# Designing a minibinder against Chordopoxvirus fusion protein

The target is a bacterial protein annotated as Chordopoxvirus fusion protein.

Target sequence: MSLTIVLEEFPTELRLPLVRLVDELKAEFRVQRTDFEDLKAIVRDLAKSQQELAEAQKRTEHQVRELAEAQKRTEHRIEELAQAQKRTENEIILFRRTLTA

Starting binder sequence: SLEETLKELERAAKKVKDLIEEAEKKMKKSGGGGDEDEEDELIDLKFIYKAGQKMIQVYRNKIFFKNILS

In silico complex, binder last:
Amino acid sequence: MSLTIVLEEFPTELRLPLVRLVDELKAEFRVQRTDFEDLKAIVRDLAKSQQELAEAQKRTEHQVRELAEAQKRTEHRIEELAQAQKRTENEIILFRRTLTA
Amino acid sequence: SLEETLKELERAAKKVKDLIEEAEKKMKKSGGGGDEDEEDELIDLKFIYKAGQKMIQVYRNKIFFKNILS
């Protein structure tokens, strides 16, 4: 179906003004569409940034877990040193008892 | 006359509106996506309808002022 046929339904003296007005409305719509496409790009970039933040958070959680494990190893070494100190104290006590006897 | 021109504009706009409704029904029946040529034609019809409505309002305003001044 040709748009020229549709235009023939309008008064002859108004057909050219009608075409010009249609062109102006299309130009306004193109500006509005450009603004909408810009908004879609911003939303897409926001979604990407949220994904990147989630991944960084997972890496941080992994590092915190590794630190916790290292702390547990340190605590075990401190406990072993404390037990070794008690053994040394007992050996000194036994040594002193053999000298005084 | 202003009144005759307004009647012609209203008749033309009604025909355009009927064509828009017919085209929308056809596209909805064929799965809601459809042919690019039909979508472009529908878009053009909608712009013609909107432009026609603006012209109708201009002529309604002219007639209103004519009646006030008479």

All structures and binding effects described here are computed, and however plausible they seem, none has been measured.

## Around the target's F10 and central helices

The first step, L9H+I48L, scores far below the starting design, which remains the reference. In that design, binder L9 on helix 1 rests against the target's F10, P11 and L14, while I48 on helix 2 meets target V6 and F10. The variant cannot be placed reliably on the target. A polar histidine probably suits this greasy patch poorly, although the pair does not separate the two mutations.

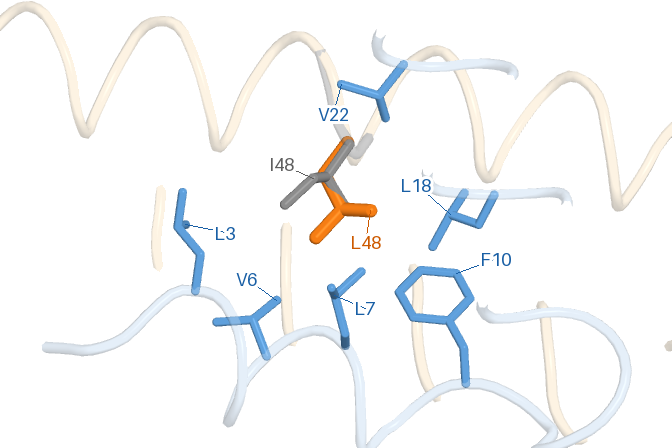
I48L near target V6, F10 and L18, with the variant overlaid on the earlier pose, the old side chain gray, the new one orange and target residues blue. The close-ups each come from a single predicted structure, whose polar contacts are dashed; the text goes by what most predictions agree on, which may be fewer bonds.

Next, I43Y+K50I outperforms the reference in silico and replaces it. Both sites lie on binder helix 2. I43 had no lasting contact, whereas the tyrosine reaches target K26, F36 and L39. K50 met only target L25, and the isoleucine adds I42, V43 and L46. Binder K17 and K46 also pick up contacts. The pair appears to extend the interface over a largely nonpolar surface, which favors a ring and an uncharged aliphatic chain.

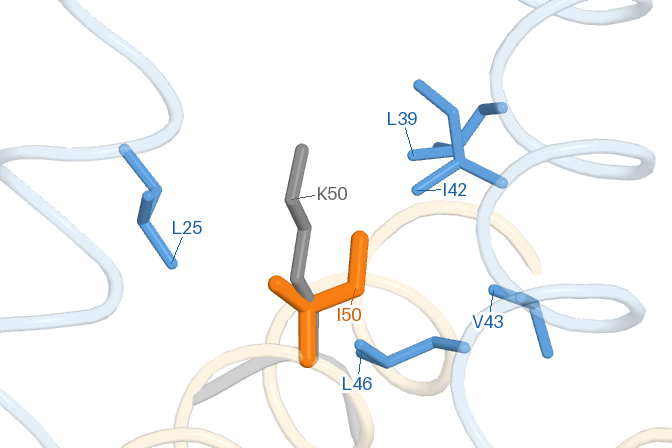
K50I among target L25, I42, V43 and L46, with the old binder overlaid on the new pose.

A12R+D44N is predicted to destabilize the complex greatly and is dropped. Like the alanine before it, binder R12 lies against target E9 and F10, and it adds a hydrogen bond to the E9 backbone. Binder N44 trades a salt bridge with target K26 for a hydrogen bond and leaves target L3. Binder L9 also loses target P11, so the long arginine may be crowding its neighborhood.

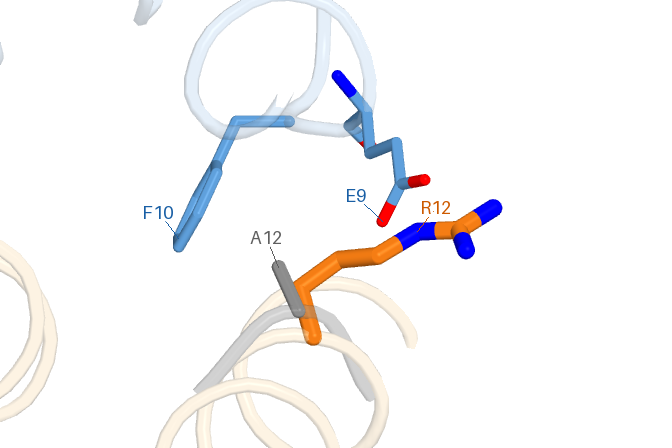
A12R beside target E9 and F10.

With K46L+M55F, both on helix 2, the predicted effect is positive, and the pair joins the reference. Binder L46 keeps the lysine's contacts with target L39 and V43 and adds F36, plausibly a better match than a charged chain among these nonpolar groups. Binder F55 holds target P17 and L18 but gives up the methionine's contact with L14. Either mutation could supply the gain.

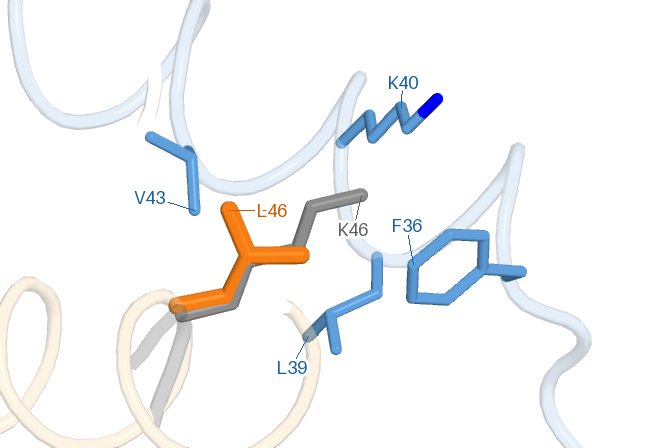
K46L beside target F36, L39 and V43.

K17Y scores level with the reference and is not kept. The lysine, on binder helix 1, has no persistent partner in the current model, while the tyrosine touches target V43. Binder L46 already covers that valine, so the ring may have little surface left to bury.

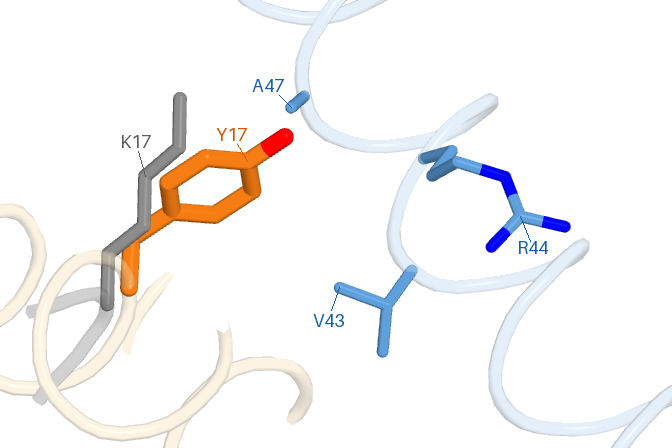
K17Y near target V43, R44 and A47.

## Along the binder's second helix

The step A51M+N61Y underperforms in silico and is discarded. Binder A51 touches only target L21, while methionine reaches L18, L21, V22 and L25. Yet binder K54 loses target L21 and binder L45 loses target V6, as though the larger side chain were wedging the helices apart. Farther along, binder Y61 only grazes target Q57, to which the asparagine was hydrogen bonded.

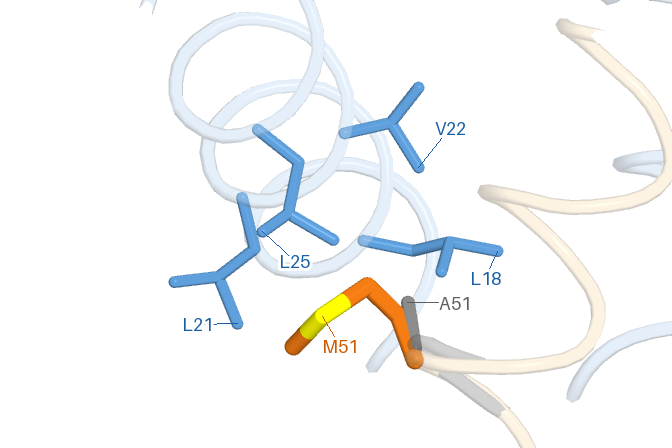
A51M among target L18, L21, V22 and L25.

N61R has no appreciable predicted effect, so the reference stands. The arginine likewise gives up the hydrogen bond to target Q57 and merely brushes that residue. This bond therefore seems dispensable, which casts suspicion on A51M in the previous step, though tyrosine could carry a cost that arginine does not.

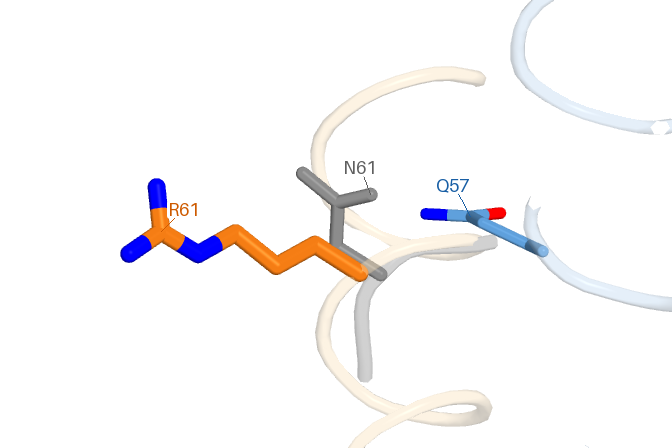
N61R beside target Q57.

D44N+I48L ties with the reference and is set aside. Binder N44 again replaces the salt bridge to target K26 with a hydrogen bond, this time staying on L3. Binder L48 keeps the isoleucine's partners, target L3, V6 and F10, and adds L18. Both conservative mutations appeared earlier in pairs that scored very poorly. Their tolerance here points to L9H and A12R as the likely causes, although the reference has changed since then.

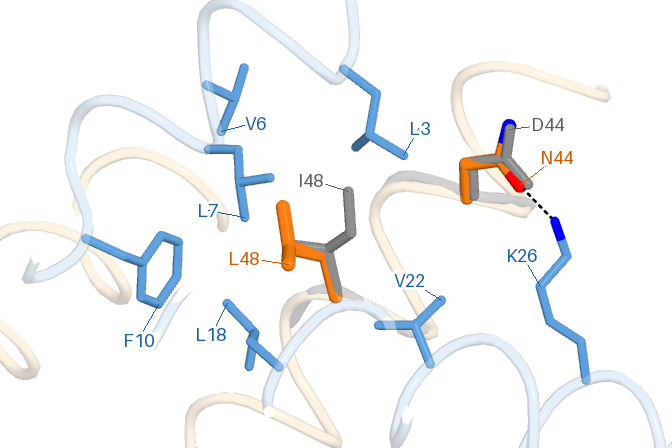
I48L and D44N near target L3, V6, F10, L18 and K26.

For F55Y+Y59M the predicted effect is negative, and neither mutation is retained. Binder Y55 keeps target P17 and L18 and spreads onto L14 and L21. One turn along, binder Y59 had rested on target L14, but the flexible methionine finds no regular partner. The wider reach at one site evidently does not make the pair favorable.

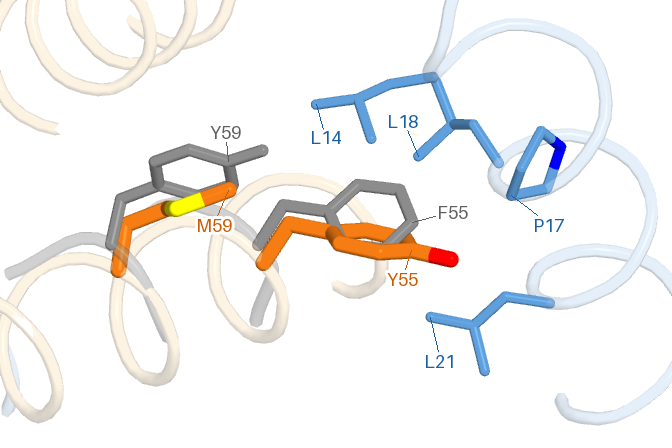
F55Y beside target L14, P17, L18 and L21.

Y43L scores on a par with the reference, which keeps its tyrosine. The binder's leucine still covers target F36 and L39 but no longer reaches K26. Covering those two nonpolar residues may be what counts here, and an aromatic ring is apparently not required.

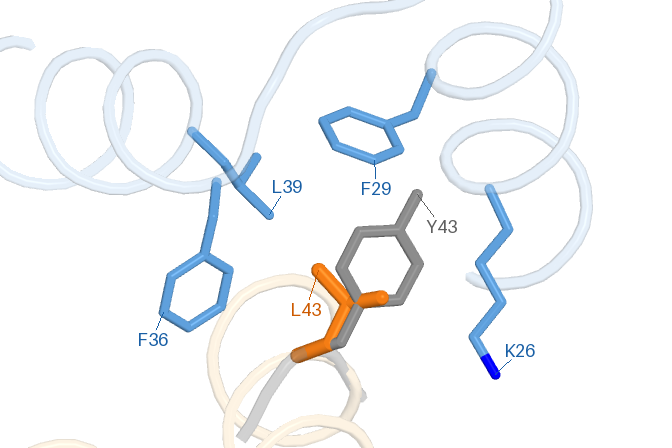
Y43L near target K26, F29, F36 and L39.

Taken alone, F55Y is neutral in silico and is not adopted. The binder's tyrosine again adds target L14 and L21 to P17 and L18, with no net benefit. This step clarifies F55Y+Y59M: since the added hydroxyl is tolerated, the loss there most likely comes from replacing binder Y59.

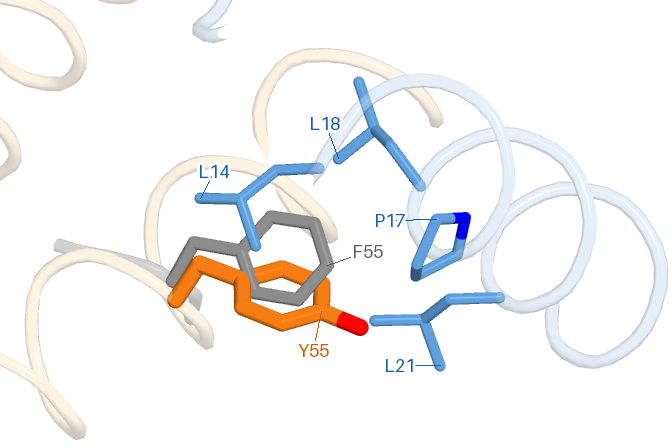
F55Y alone, with target L14, P17, L18 and L21.

E8P+F47Y leaves the predicted stability essentially unchanged, and the reference stays. Binder P8 touches target P11 as the glutamate did, and although proline often disturbs a helix, no net cost shows. Binder Y47 meets the same target residues as phenylalanine: L25, K26, F29 and L39. Elsewhere, binder K15 forms a salt bridge with target E9 and binder Y59 slips off target L14, so that ring's value may not rest on this contact alone.

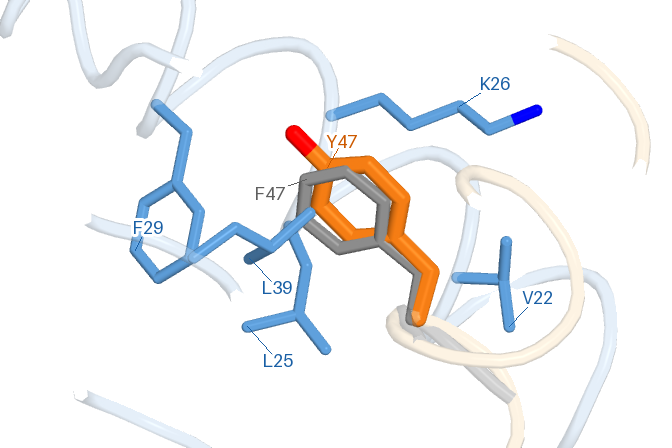
F47Y near target V22, L25, K26, F29 and L39.

A51L+Y59G underperforms by a wide margin in silico and is rejected. Binder L51 reaches target L18, L21, V22 and L25, as methionine did, and neighboring contacts again suffer: binder I50, K54 and F55 lose target L25, L21 and P17, respectively. Glycine at binder position 59 abandons target L14 and is also a poor helix former. Crowding at one site and loss of the ring at the other probably both contribute.

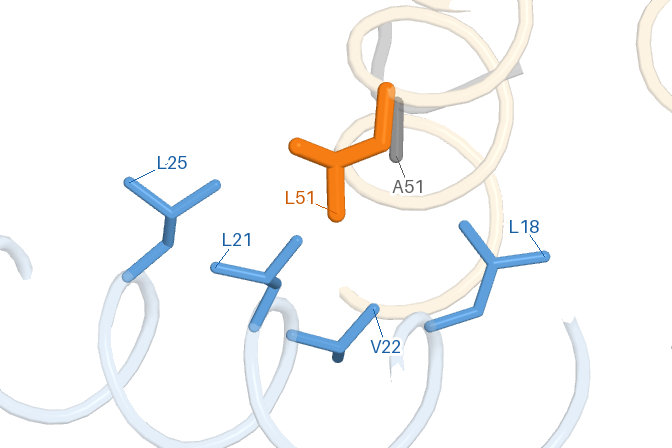
A51L among target L18, L21, V22 and L25.

## The target's E9, Q50, K40 and F29

K15H+Q57M scores about the same as the reference and is not carried forward. On binder helix 1, H15 keeps the lysine's contact with target E9 and adds a hydrogen bond. On helix 2, M57 loses the glutamine's hydrogen bond to target Q50 and hardly reaches it. The two changes may cancel, or these polar contacts may simply be worth little, since water competes for them.

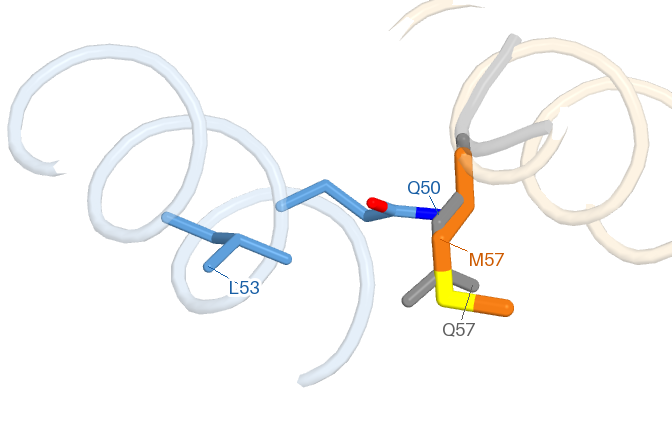
Q57M near target Q50 and L53.

L9E+A12S is predicted to destabilize the complex severely, so the reference is unchanged. Binder L9 and A12 together cover target E9, F10, P11 and L14, and without them no dependable binding arrangement emerges. Both replacements are more polar, and the new glutamate would bring a negative charge to a nonpolar patch beside the target's own E9. As with L9H, the leucine's loss is a likely cause, though the serine may share the blame.

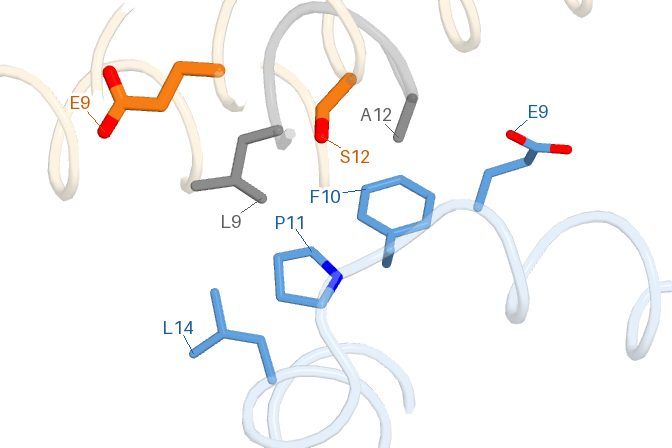
L9E and A12S near target E9, F10, P11 and L14, with the variant overlaid on the earlier pose.

The predicted effect of E24D+E39D is negligible, and both glutamates stay. In the binder, E24 on helix 1 only skims target K40, and E39 on helix 2 only skims target F36. The shorter aspartates form a salt bridge with the former and settle against the latter. These closer contacts bring no gain, perhaps because the cost of stripping water from charged groups offsets them.

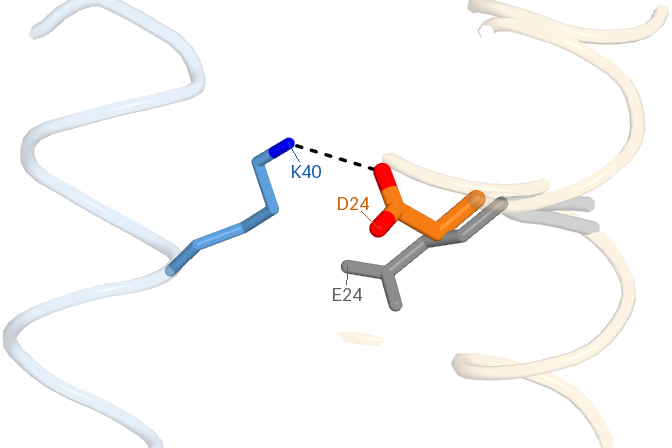
E24D beside target K40.

F47V is predicted to stabilize the complex and becomes the reference. The binder's valine keeps target L25, K26 and F29, releases L39 and gains V22. Nearby, binder I50 shifts from target L25 and L46 onto F29 and I42. Since phenylalanine and tyrosine performed alike here, a plausible reading is that a compact side chain lets the helices nest better than either ring does.

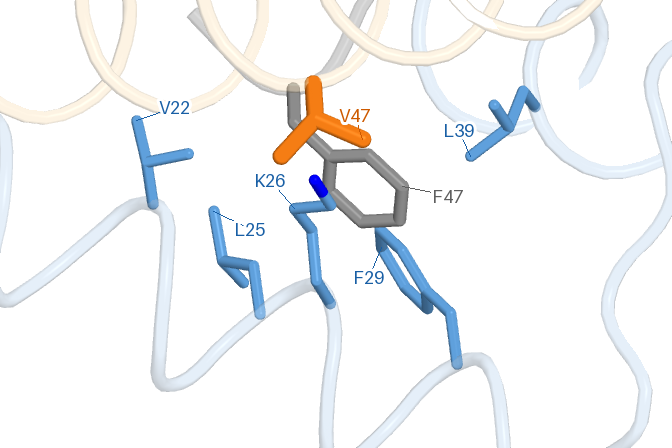
F47V among target V22, L25, K26, F29 and L39.

## The assembled interface

The best design carries I43Y+K46L+F47V+K50I+M55F, all on helix 2. It scores far above the starting binder, and its interface is predicted with confidence.

Final binder sequence: SLEETLKELERAAKKVKDLIEEAEKKMKKSGGGGDEDEEDELYDLLVIYIAGQKFIQVYRNKIFFKNILS

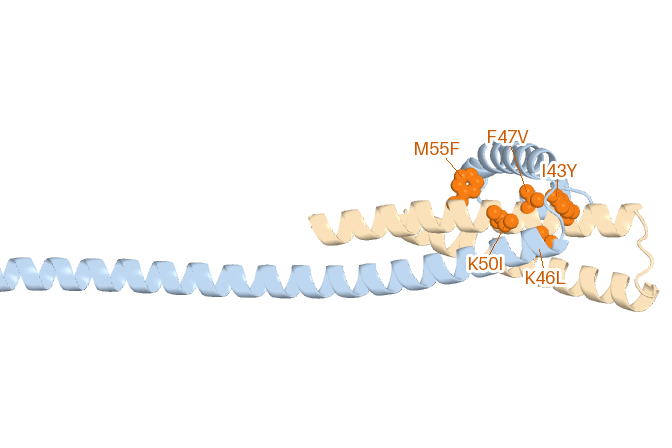
The whole final complex, with the target pale blue, the binder pale orange and side chains that differ from the start shown as orange spheres.

## What the target wants from a binder

The predictions favor a long, mostly nonpolar face with side chains sized to fit. Around target F10, P11 and L14, they favor leucine at binder position 9 and alanine at 12, with isoleucine or leucine at 48 against target L3, V6 and F10. Every variant with a polar or charged replacement at 9 or 12 scores far lower, though each carries a second mutation.

In the middle of the binder, compact residues are preferred: valine at 47, facing target V22, L25, K26 and F29, and alanine at 51, facing target L21. Bulk at 51 appears to displace neighboring contacts and is best avoided. Toward target L14, P17 and L18, the models accept phenylalanine or tyrosine at binder position 55 and favor keeping Y59.

Over target F36, L39, I42 and V43, the favored designs have tyrosine or leucine at binder position 43, and leucine at 46 and isoleucine at 50 in place of lysines. Adjusting the polar contacts with target E9, K26, K40, Q50 and Q57 brings no predicted gain. Overall, the predictions reward well-fitted nonpolar packing, and an added contact is no guarantee of improvement.